The target is a transglycosylase SLT domain-containing protein from Acinetobacter baumannii.

Target sequence: MKQFEKHGNQLIRAAREVGVDPQKVILISGLESSFIANNVSESGATGLGQFTNGTFMDRIKASKHPELQALKGKSRSEILSYRSNPRIASLALAEHIKDAEERVKNLLEQMGSTHQLH

Starting minibinder sequence: SDEFYRLLDEFNEAVKNGDKKKAGETAQKAIKVLDEEEKNAKTKEDLRIVLSEGIKLAQAMIAAVFLGFGFLVDSLDSVLDKMEKIAKKIQ

Predicted structure:
Amino acid sequence: MKQFEKHGNQLIRAAREVGVDPQKVILISGLESSFIANNVSESGATGLGQFTNGTFMDRIKASKHPELQALKGKSRSEILSYRSNPRIASLALAEHIKDAEERVKNLLEQMGSTHQLH
Amino acid sequence: SDEFYRLLDEFNEAVKNGDKKKAGETAQKAIKVLDEEEKNAKTKEDLRIVLSEGIKLAQAMIAAVFLGFGFLVDSLDSVLDKMEKIAKKIQ
């Protein structure tokens, strides 16, 4: 698939910078976007990460990565246009996956600490 | 509840079968059950039950995302947001 050759290294690099398994980032981007940087689905999901509007805005708001944080001061429409940027989309996807995994881990730890009361 | 776990089983079966429409519909139904259980909760133990169920749904949705059900990411975020709020109520 020639589209993978265009953006695969960006996806791998972004995953490593964020600290998530590159295979997970590649798999999700391939299945959701076919590795097309400006892919727009029928629901409006956009880019290598197939972010909807609200999810992308929330990701940028919460991000700890300097390149994503730099977008926070821009307008909503300008921020959303970055969903088609291969570098930004790759970082956002990797960070979103990592965040979801950590949130579940934290909830399980909270359950475990209250569970020990018996 | 028994209804939640039935829906979770249906969700996992839909994912196994590659049925994106069924998985999405079943996930929405499971989320509705969590909402109603939280609304009707009267004790911290009731909320702890809802939290346990929500964590299991979130785990199943993360697994589904890695199997090609990436459209579930918004629903996953919503479930995690709700579970984190419930966890604060139990503290």
């Amino acid at each position: 698939m020639k589209q993978f050759e265009k953006h695969g290294n960006q996806l791998i690099r972004a995953a490593r910078e964020v600290g998530v398994d590159p295979q997970k980032v590649i798999l999700i981007s391939g299945l959701e976007s076919s590795f097309i940087a400006n892919n727009v689905s029928e629901s409006g999901a956009t880019g290598l990460g197939q972010f909807t509007n609200g999810t992308f805005m929330d990701r940028i708001k919460a991000s700890k990565h300097p390149e994503l944080q730099a977008l926070k001061g821009k307008s909503r429409s300008e921020i959303l246009s970055y969903r088609s940027n291969p570098r930004i989309a790759s970082l956002a996807l990797a960070e979103h996956i990592k965040d979801a995994e950590e949130r579940v881990k934290n909830l399980l730890e909270q359950m475990g600490s209250t569970h020990q009361l018996h | 509840s028994d209804e939640f776990y039935r829906l979770l089983d249906e969700f996992n079966e839909a994912v196994k079968n590659g049925d994106k429409k069924k998985a999405g519909e079943t996930a929405q139904k499971a989320i509705k059950v969590l909402d109603e259980e939280e609304k009707n909760a009267k004790t911290k133990e009731d909320l702890r039950i809802v939290l346990s169920e929500g964590i299991k749904l979130a785990q199943a949705m993360i697994a589904a995302v890695f199997l090609g059900f990436g459209f579930l990411v918004d629903s996953l975020d919503s479930v995690l947001d709700k579970m984190e709020k419930i966890a604060k109520k139990i503290q």

All structures and binding effects described here are computed predictions, and none has been measured.

The first round changes the binder by Gly68Leu, which is expected to hurt a great deal. Gly68 sits in a loop and only grazes the target's Leu31 and Glu32; with leucine there, the binder can no longer be placed reliably on the target. Glycine fits tight spaces and adopts backbone angles that other residues resist, and this loop may need either property. The starting design remains the incumbent, the best so far.

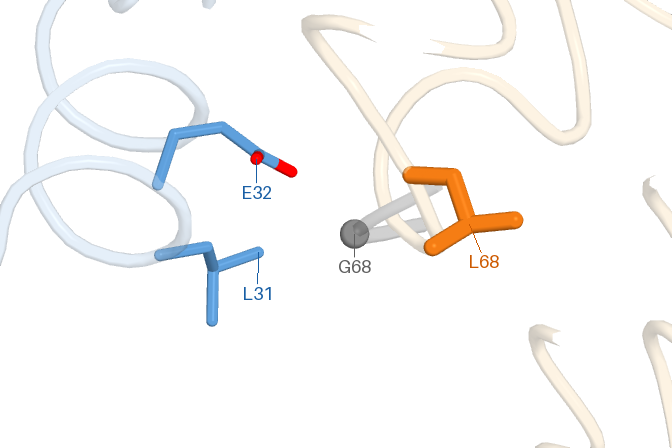
Gly68Leu laid onto the earlier pose, with the old side chain gray, the new one orange, and target residues Leu31 and Glu32 blue. Throughout, dashed lines are the polar contacts of just the one model drawn; the text follows the consensus of the predictions, so the two can differ.

Round two tries Ser78Lys, and the design ranks higher. Neither serine nor lysine at this position on the binder's helix 4 keeps a steady contact with the target, so the contacts do not explain the gain. Lysine generally suits a helix better than serine, which might steady the binder itself. Lys78 joins the incumbent.

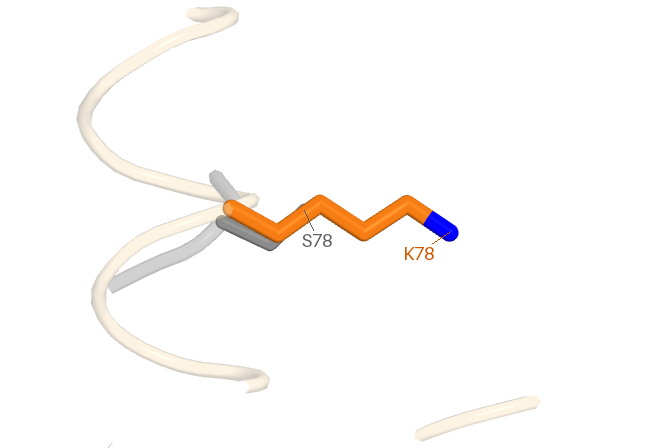
Ser78Lys, with no target residue near enough to be drawn.

Gly68Val, in round three, ranks far lower than the incumbent. The glycine lightly touches the target's Leu31, whereas the valine variant has no dependable binding pose. Valine is smaller than leucine yet also fares badly, suggesting that the loop needs glycine's flexibility or has very little room for a side chain. Gly68 stays.

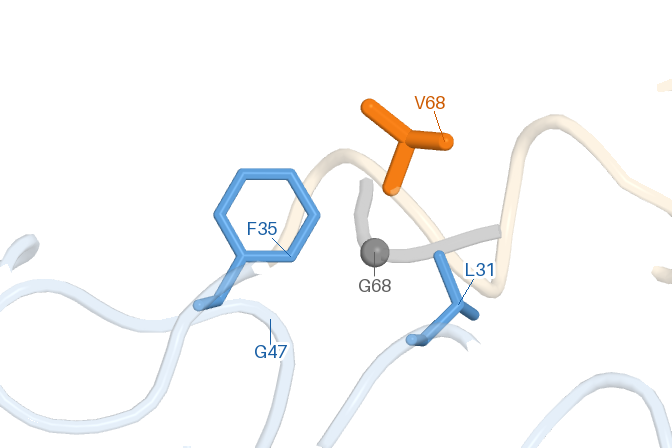
Gly68Val laid onto the earlier pose, with target residues Leu31, Phe35 and Gly47.

In round four, Leu76Trp is disfavored by the calculation. Leu76, on helix 4, brushes the target's Ile97 and Ala100. Tryptophan rests more firmly on Ala100, and the binder's Asp77 gains a salt bridge to the target's Arg103. However, binder Ile62 loses target Ala100, and binder Phe66 loses target Ile97. The large ring may make its own contact at its neighbors' expense, and the change is dropped.

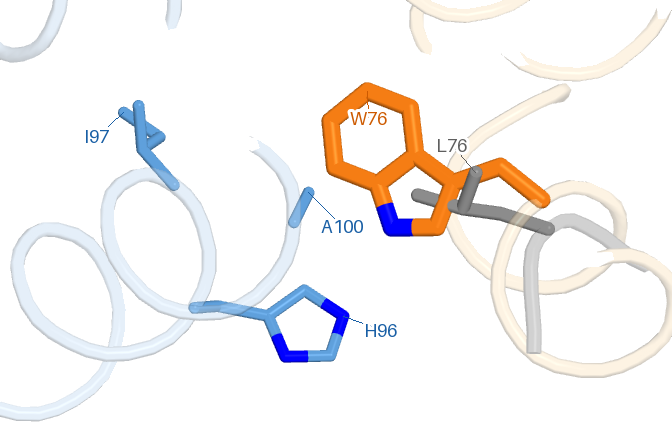
Leu76Trp beside target residues His96, Ile97 and Ala100.

Round five brings Leu67Tyr, which ranks lower. At the end of the binder's helix 3, both side chains make only glancing contact with the target's Leu31. The larger, more polar ring adds no interaction, but the contacts give no clear reason for the decline. The incumbent keeps Leu67.

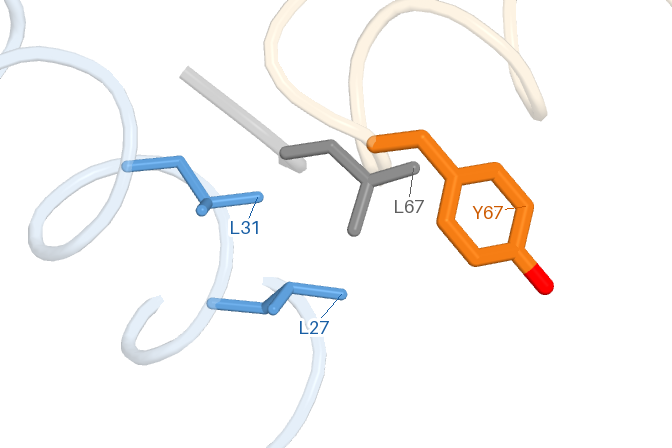
Leu67Tyr with target residues Leu27 and Leu31.

Ile55His, the change in round six, is strongly disfavored by the calculation. From helix 3, Ile55 nestles against the target's Leu107, Leu108 and Met111, and with histidine the complex has no trustworthy pose. A polar ring is probably a poor match for this hydrophobic patch, whose side chains offer its nitrogens no good hydrogen-bond partner. Ile55 is retained.

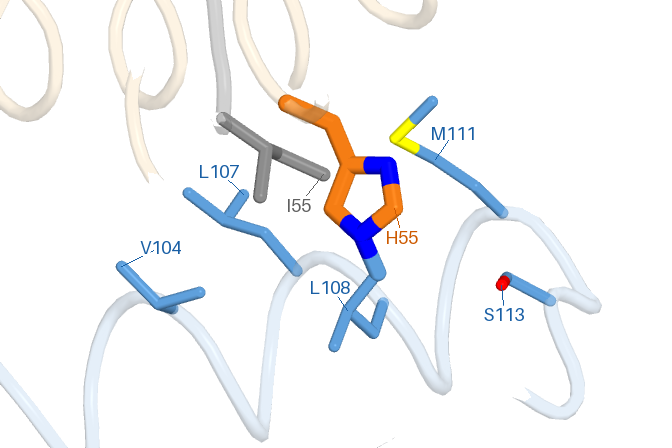
Ile55His among target residues Val104, Leu107, Leu108 and Met111.

Round seven tests Phe66Met, which is expected to help. Phe66, on helix 3, lies against the target's Lys24, Ile28 and Ile97. Methionine keeps Lys24 and Ile97 and trades Ile28 for Val25. Both side chains are hydrophobic, so the advantage may lie in shape, since a flexible chain can follow an uneven surface more closely than a rigid ring. The incumbent now carries Met66 along with Lys78.

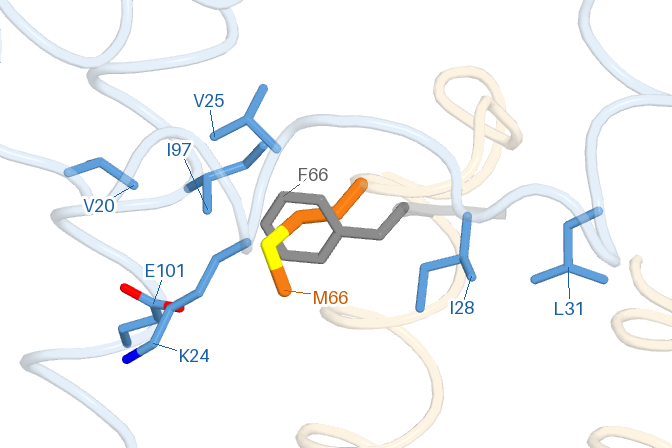
Phe66Met with nearby target residues, including Lys24, Val25, Ile28 and Ile97.

With Leu80Phe in round eight, the design ranks lower. Leu80, on helix 4, sits against the target's Ala100 and Arg103. Phenylalanine keeps both and also reaches Val104 and Leu107, while the binder's Met66 picks up the target's Ile28. These added contacts do not account for the result, though the ring may crowd the space between the helices. Touching more residues need not mean fitting better, and Leu80 stays.

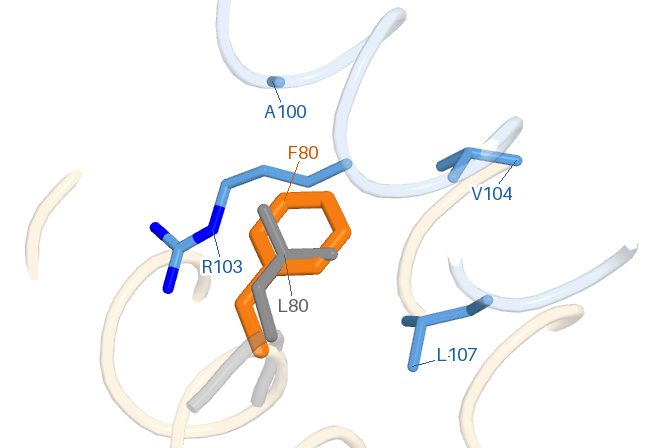
Leu80Phe facing target residues Ala100, Arg103, Val104 and Leu107.

Round nine's change, Gln59Leu, is expected to hurt. Gln59, on helix 3, leans on the target's Val104, and leucine preserves that contact while adding the target's Leu117. A hydrophobic residue looks like a natural partner for both, so the packing leaves the decline unexplained. Perhaps glutamine's polar tip is useful at a partly exposed site. The change is set aside.

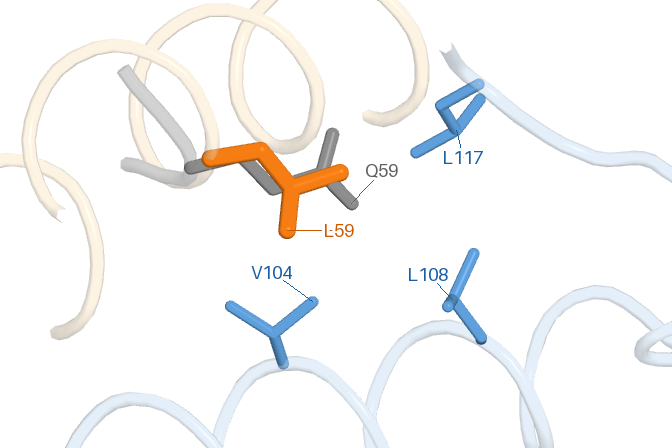
Gln59Leu with target residues Val104, Leu108 and Leu117.

The calculation disfavors Ile62Val in round ten. In the incumbent, Ile62 on helix 3 presses against the target's Ala100 and Glu101, but valine, one carbon shorter, scarcely reaches them. The binder's Met66 gains contact with the target's Ile28, apparently too little to make up for the looser fit. Ile62 is kept.

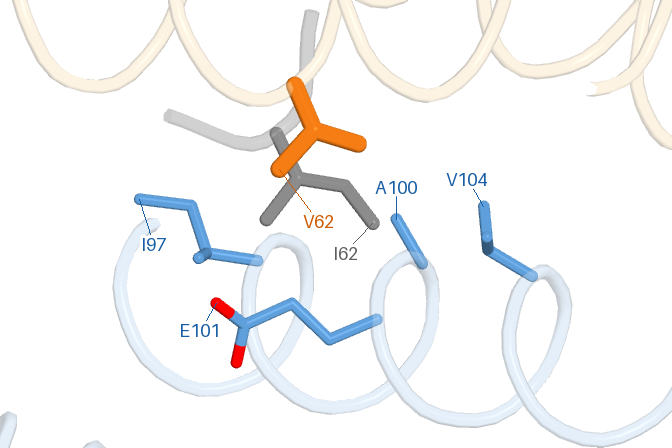
Ile62Val near target residues Ile97, Ala100, Glu101 and Val104.

Round eleven tries Gln59Phe, and it ranks lower. Glutamine's contact with the target's Val104 disappears, and the ring finds no lasting partner. Leucine keeps that contact and also falls behind, so its loss cannot explain both results. What the replacements share is the removal of a polar amide, which may matter here. Gln59 remains.

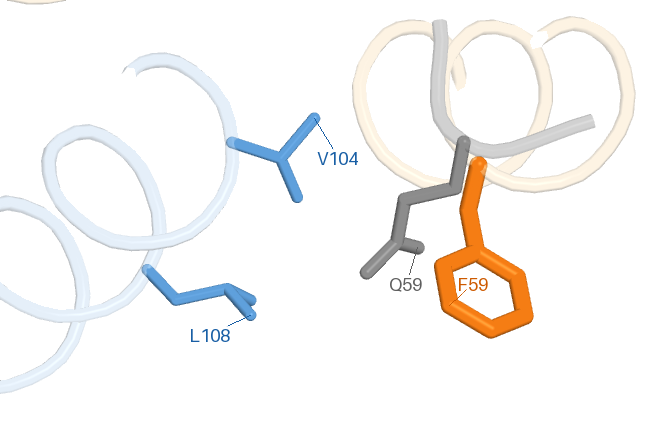
Gln59Phe beside target residues Val104 and Leu108.

Val73Trp, in round twelve, is favored by the calculation. Val73, on helix 4, contacts the target's Phe51 and His96, while tryptophan spreads across His96, Ile97 and Ala100. Its broad ring plausibly covers this stretch of target helix more fully. The neighbors adjust too: binder Ile62 shifts from target Glu101 to Val104, binder Met66 gains target Ile28, and the backbone of binder Gly70 forms a hydrogen bond to target Glu32, although binder Val65 loses target Ile97. Trp73 joins Met66 and Lys78 in the incumbent.

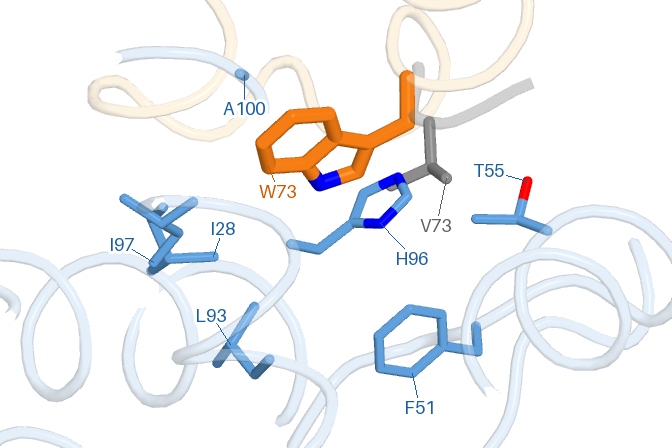
Val73Trp amid target residues including Phe51, His96, Ile97 and Ala100.

In round thirteen, Ile90Leu leaves the ranking about where it was. Near the end of helix 4, either side chain merely skims the target's Thr114. A swap between similar residues at the edge of an interface probably has little to alter, and the incumbent stands.

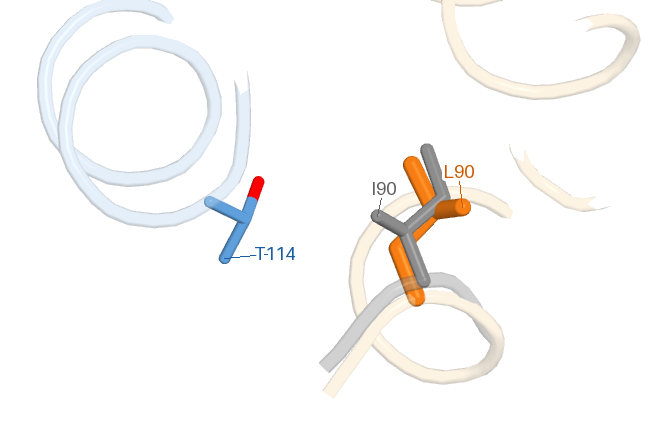
Ile90Leu next to target residue Thr114.

Ile62Met ranks about level with the incumbent in round fourteen. Isoleucine now contacts the target's Ala100 and Val104, and methionine holds both while adding Glu101. Taken with the valine result, this suggests that the position needs enough reach but tolerates different hydrophobic shapes. With no clear gain, Ile62 stays.

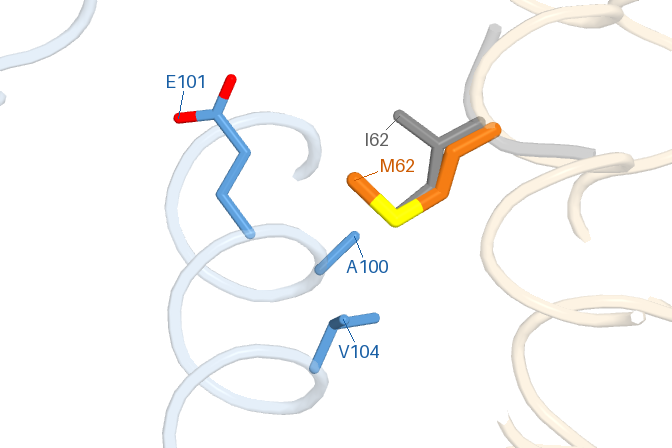
Ile62Met with target residues Ala100, Glu101 and Val104.

Round fifteen introduces Ser52Phe, which is expected to make little difference. Ser52, on helix 3, already rests against the target's Met111, and the much larger phenylalanine finds only the same partner. The site seems to have room for bulk without rewarding it, and the change is not carried forward.

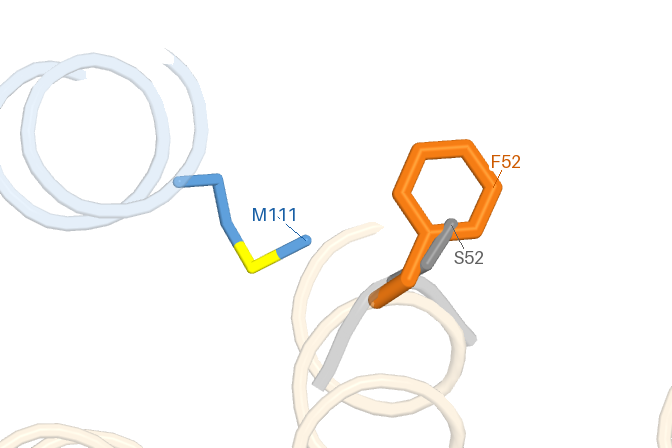
Ser52Phe beside target residue Met111.

Phe69Asp, in round sixteen, ranks far lower. Phe69, in the binder's loop, is only in faint contact with the target's Glu32, whereas aspartate forms hydrogen bonds with the target's Ser43, involving both backbone and side chains. Elsewhere, binder Val65 gains target Leu27 and Leu31, and binder Ile62 moves from target Val104 to Glu101. Binder Met66 loses target Lys24, and binder Gly70 loses its hydrogen bond to Glu32. The new bonds may draw the binder into a poorer overall fit, and a negative charge near Glu32 could add repulsion. Phe69 is retained.

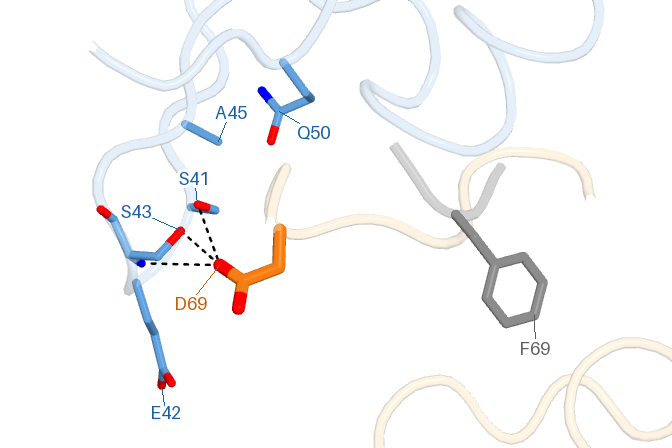
Phe69Asp, with the old binder laid onto the new pose, near target residues including Ser41, Glu42 and Ser43.

Round seventeen tests Ile62Asn, which is expected to hurt. Isoleucine's packing against the target's Ala100 and Val104 gives way to marginal contact with Ala100 and Glu101. Binder Gln59 gains target Leu108, but binder Arg48 and Leu80 lose target His115 and Ala100, respectively. Asparagine is short and polar, so the result agrees with the inference that position 62 needs hydrophobic reach. The incumbent is unchanged.

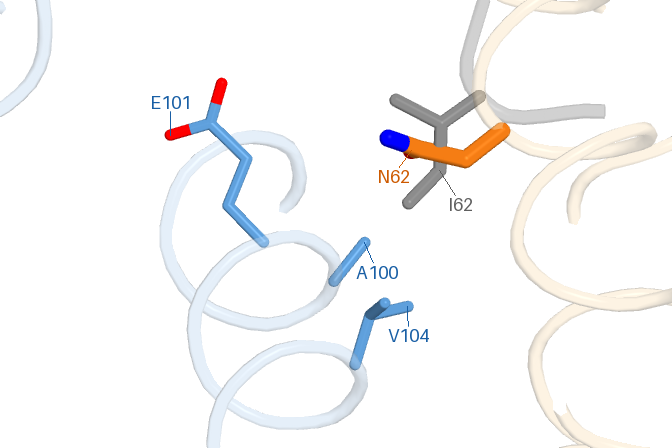
Ile62Asn facing target residues Ala100, Glu101 and Val104.

The best design overall is Phe66Met/Val73Trp/Ser78Lys, which ranks far higher than the starting design and has a confidently predicted interface.

Final sequence: SDEFYRLLDEFNEAVKNGDKKKAGETAQKAIKVLDEEEKNAKTKEDLRIVLSEGIKLAQAMIAAVMLGFGFLWDSLDKVLDKMEKIAKKIQ

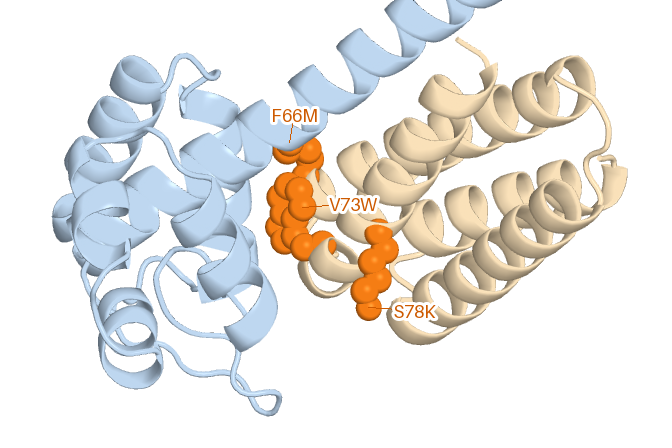
The final complex, with the target pale blue, the binder pale orange, and side chains that differ from the start as orange spheres.

Against this target, the predictions favor a closely fitted hydrophobic face built from binder helices 3 and 4. On helix 3, Ile55 covers the target's Leu107, Leu108 and Met111, with binder Leu51 and Ser52 also meeting Met111. Position 62 suits isoleucine or methionine, long enough to reach the target's Ala100 and Val104, and position 66 prefers flexible methionine to phenylalanine beside the target's Lys24 and Ile28. On helix 4, tryptophan at 73 spans the target's His96, Ile97 and Ala100, while binder Leu80 and Met83 continue the packing toward the target's Leu107.

Polar contacts border this face in the model, although no round changes these residues directly. Binder Asp81 and Glu84 form salt bridges with target Arg103, binder Asp77 hydrogen-bonds to target His96, and the backbone of binder Gly70 bonds to target Glu32. The predictions also favor keeping the binder's Gln59, Leu67, Gly68 and Phe69, and placing lysine at 78 despite its lack of a steady contact.

The changes most disfavored in the binder are branched side chains at 68, histidine at 55 and aspartate at 69. Shorter side chains at 62, leucine or phenylalanine at 59, and the aromatic rings tried at 67, 76 and 80 are also expected to hurt. Added bulk or extra contacts alone do not improve predicted binding, so each change is best judged by how the whole interface settles around it.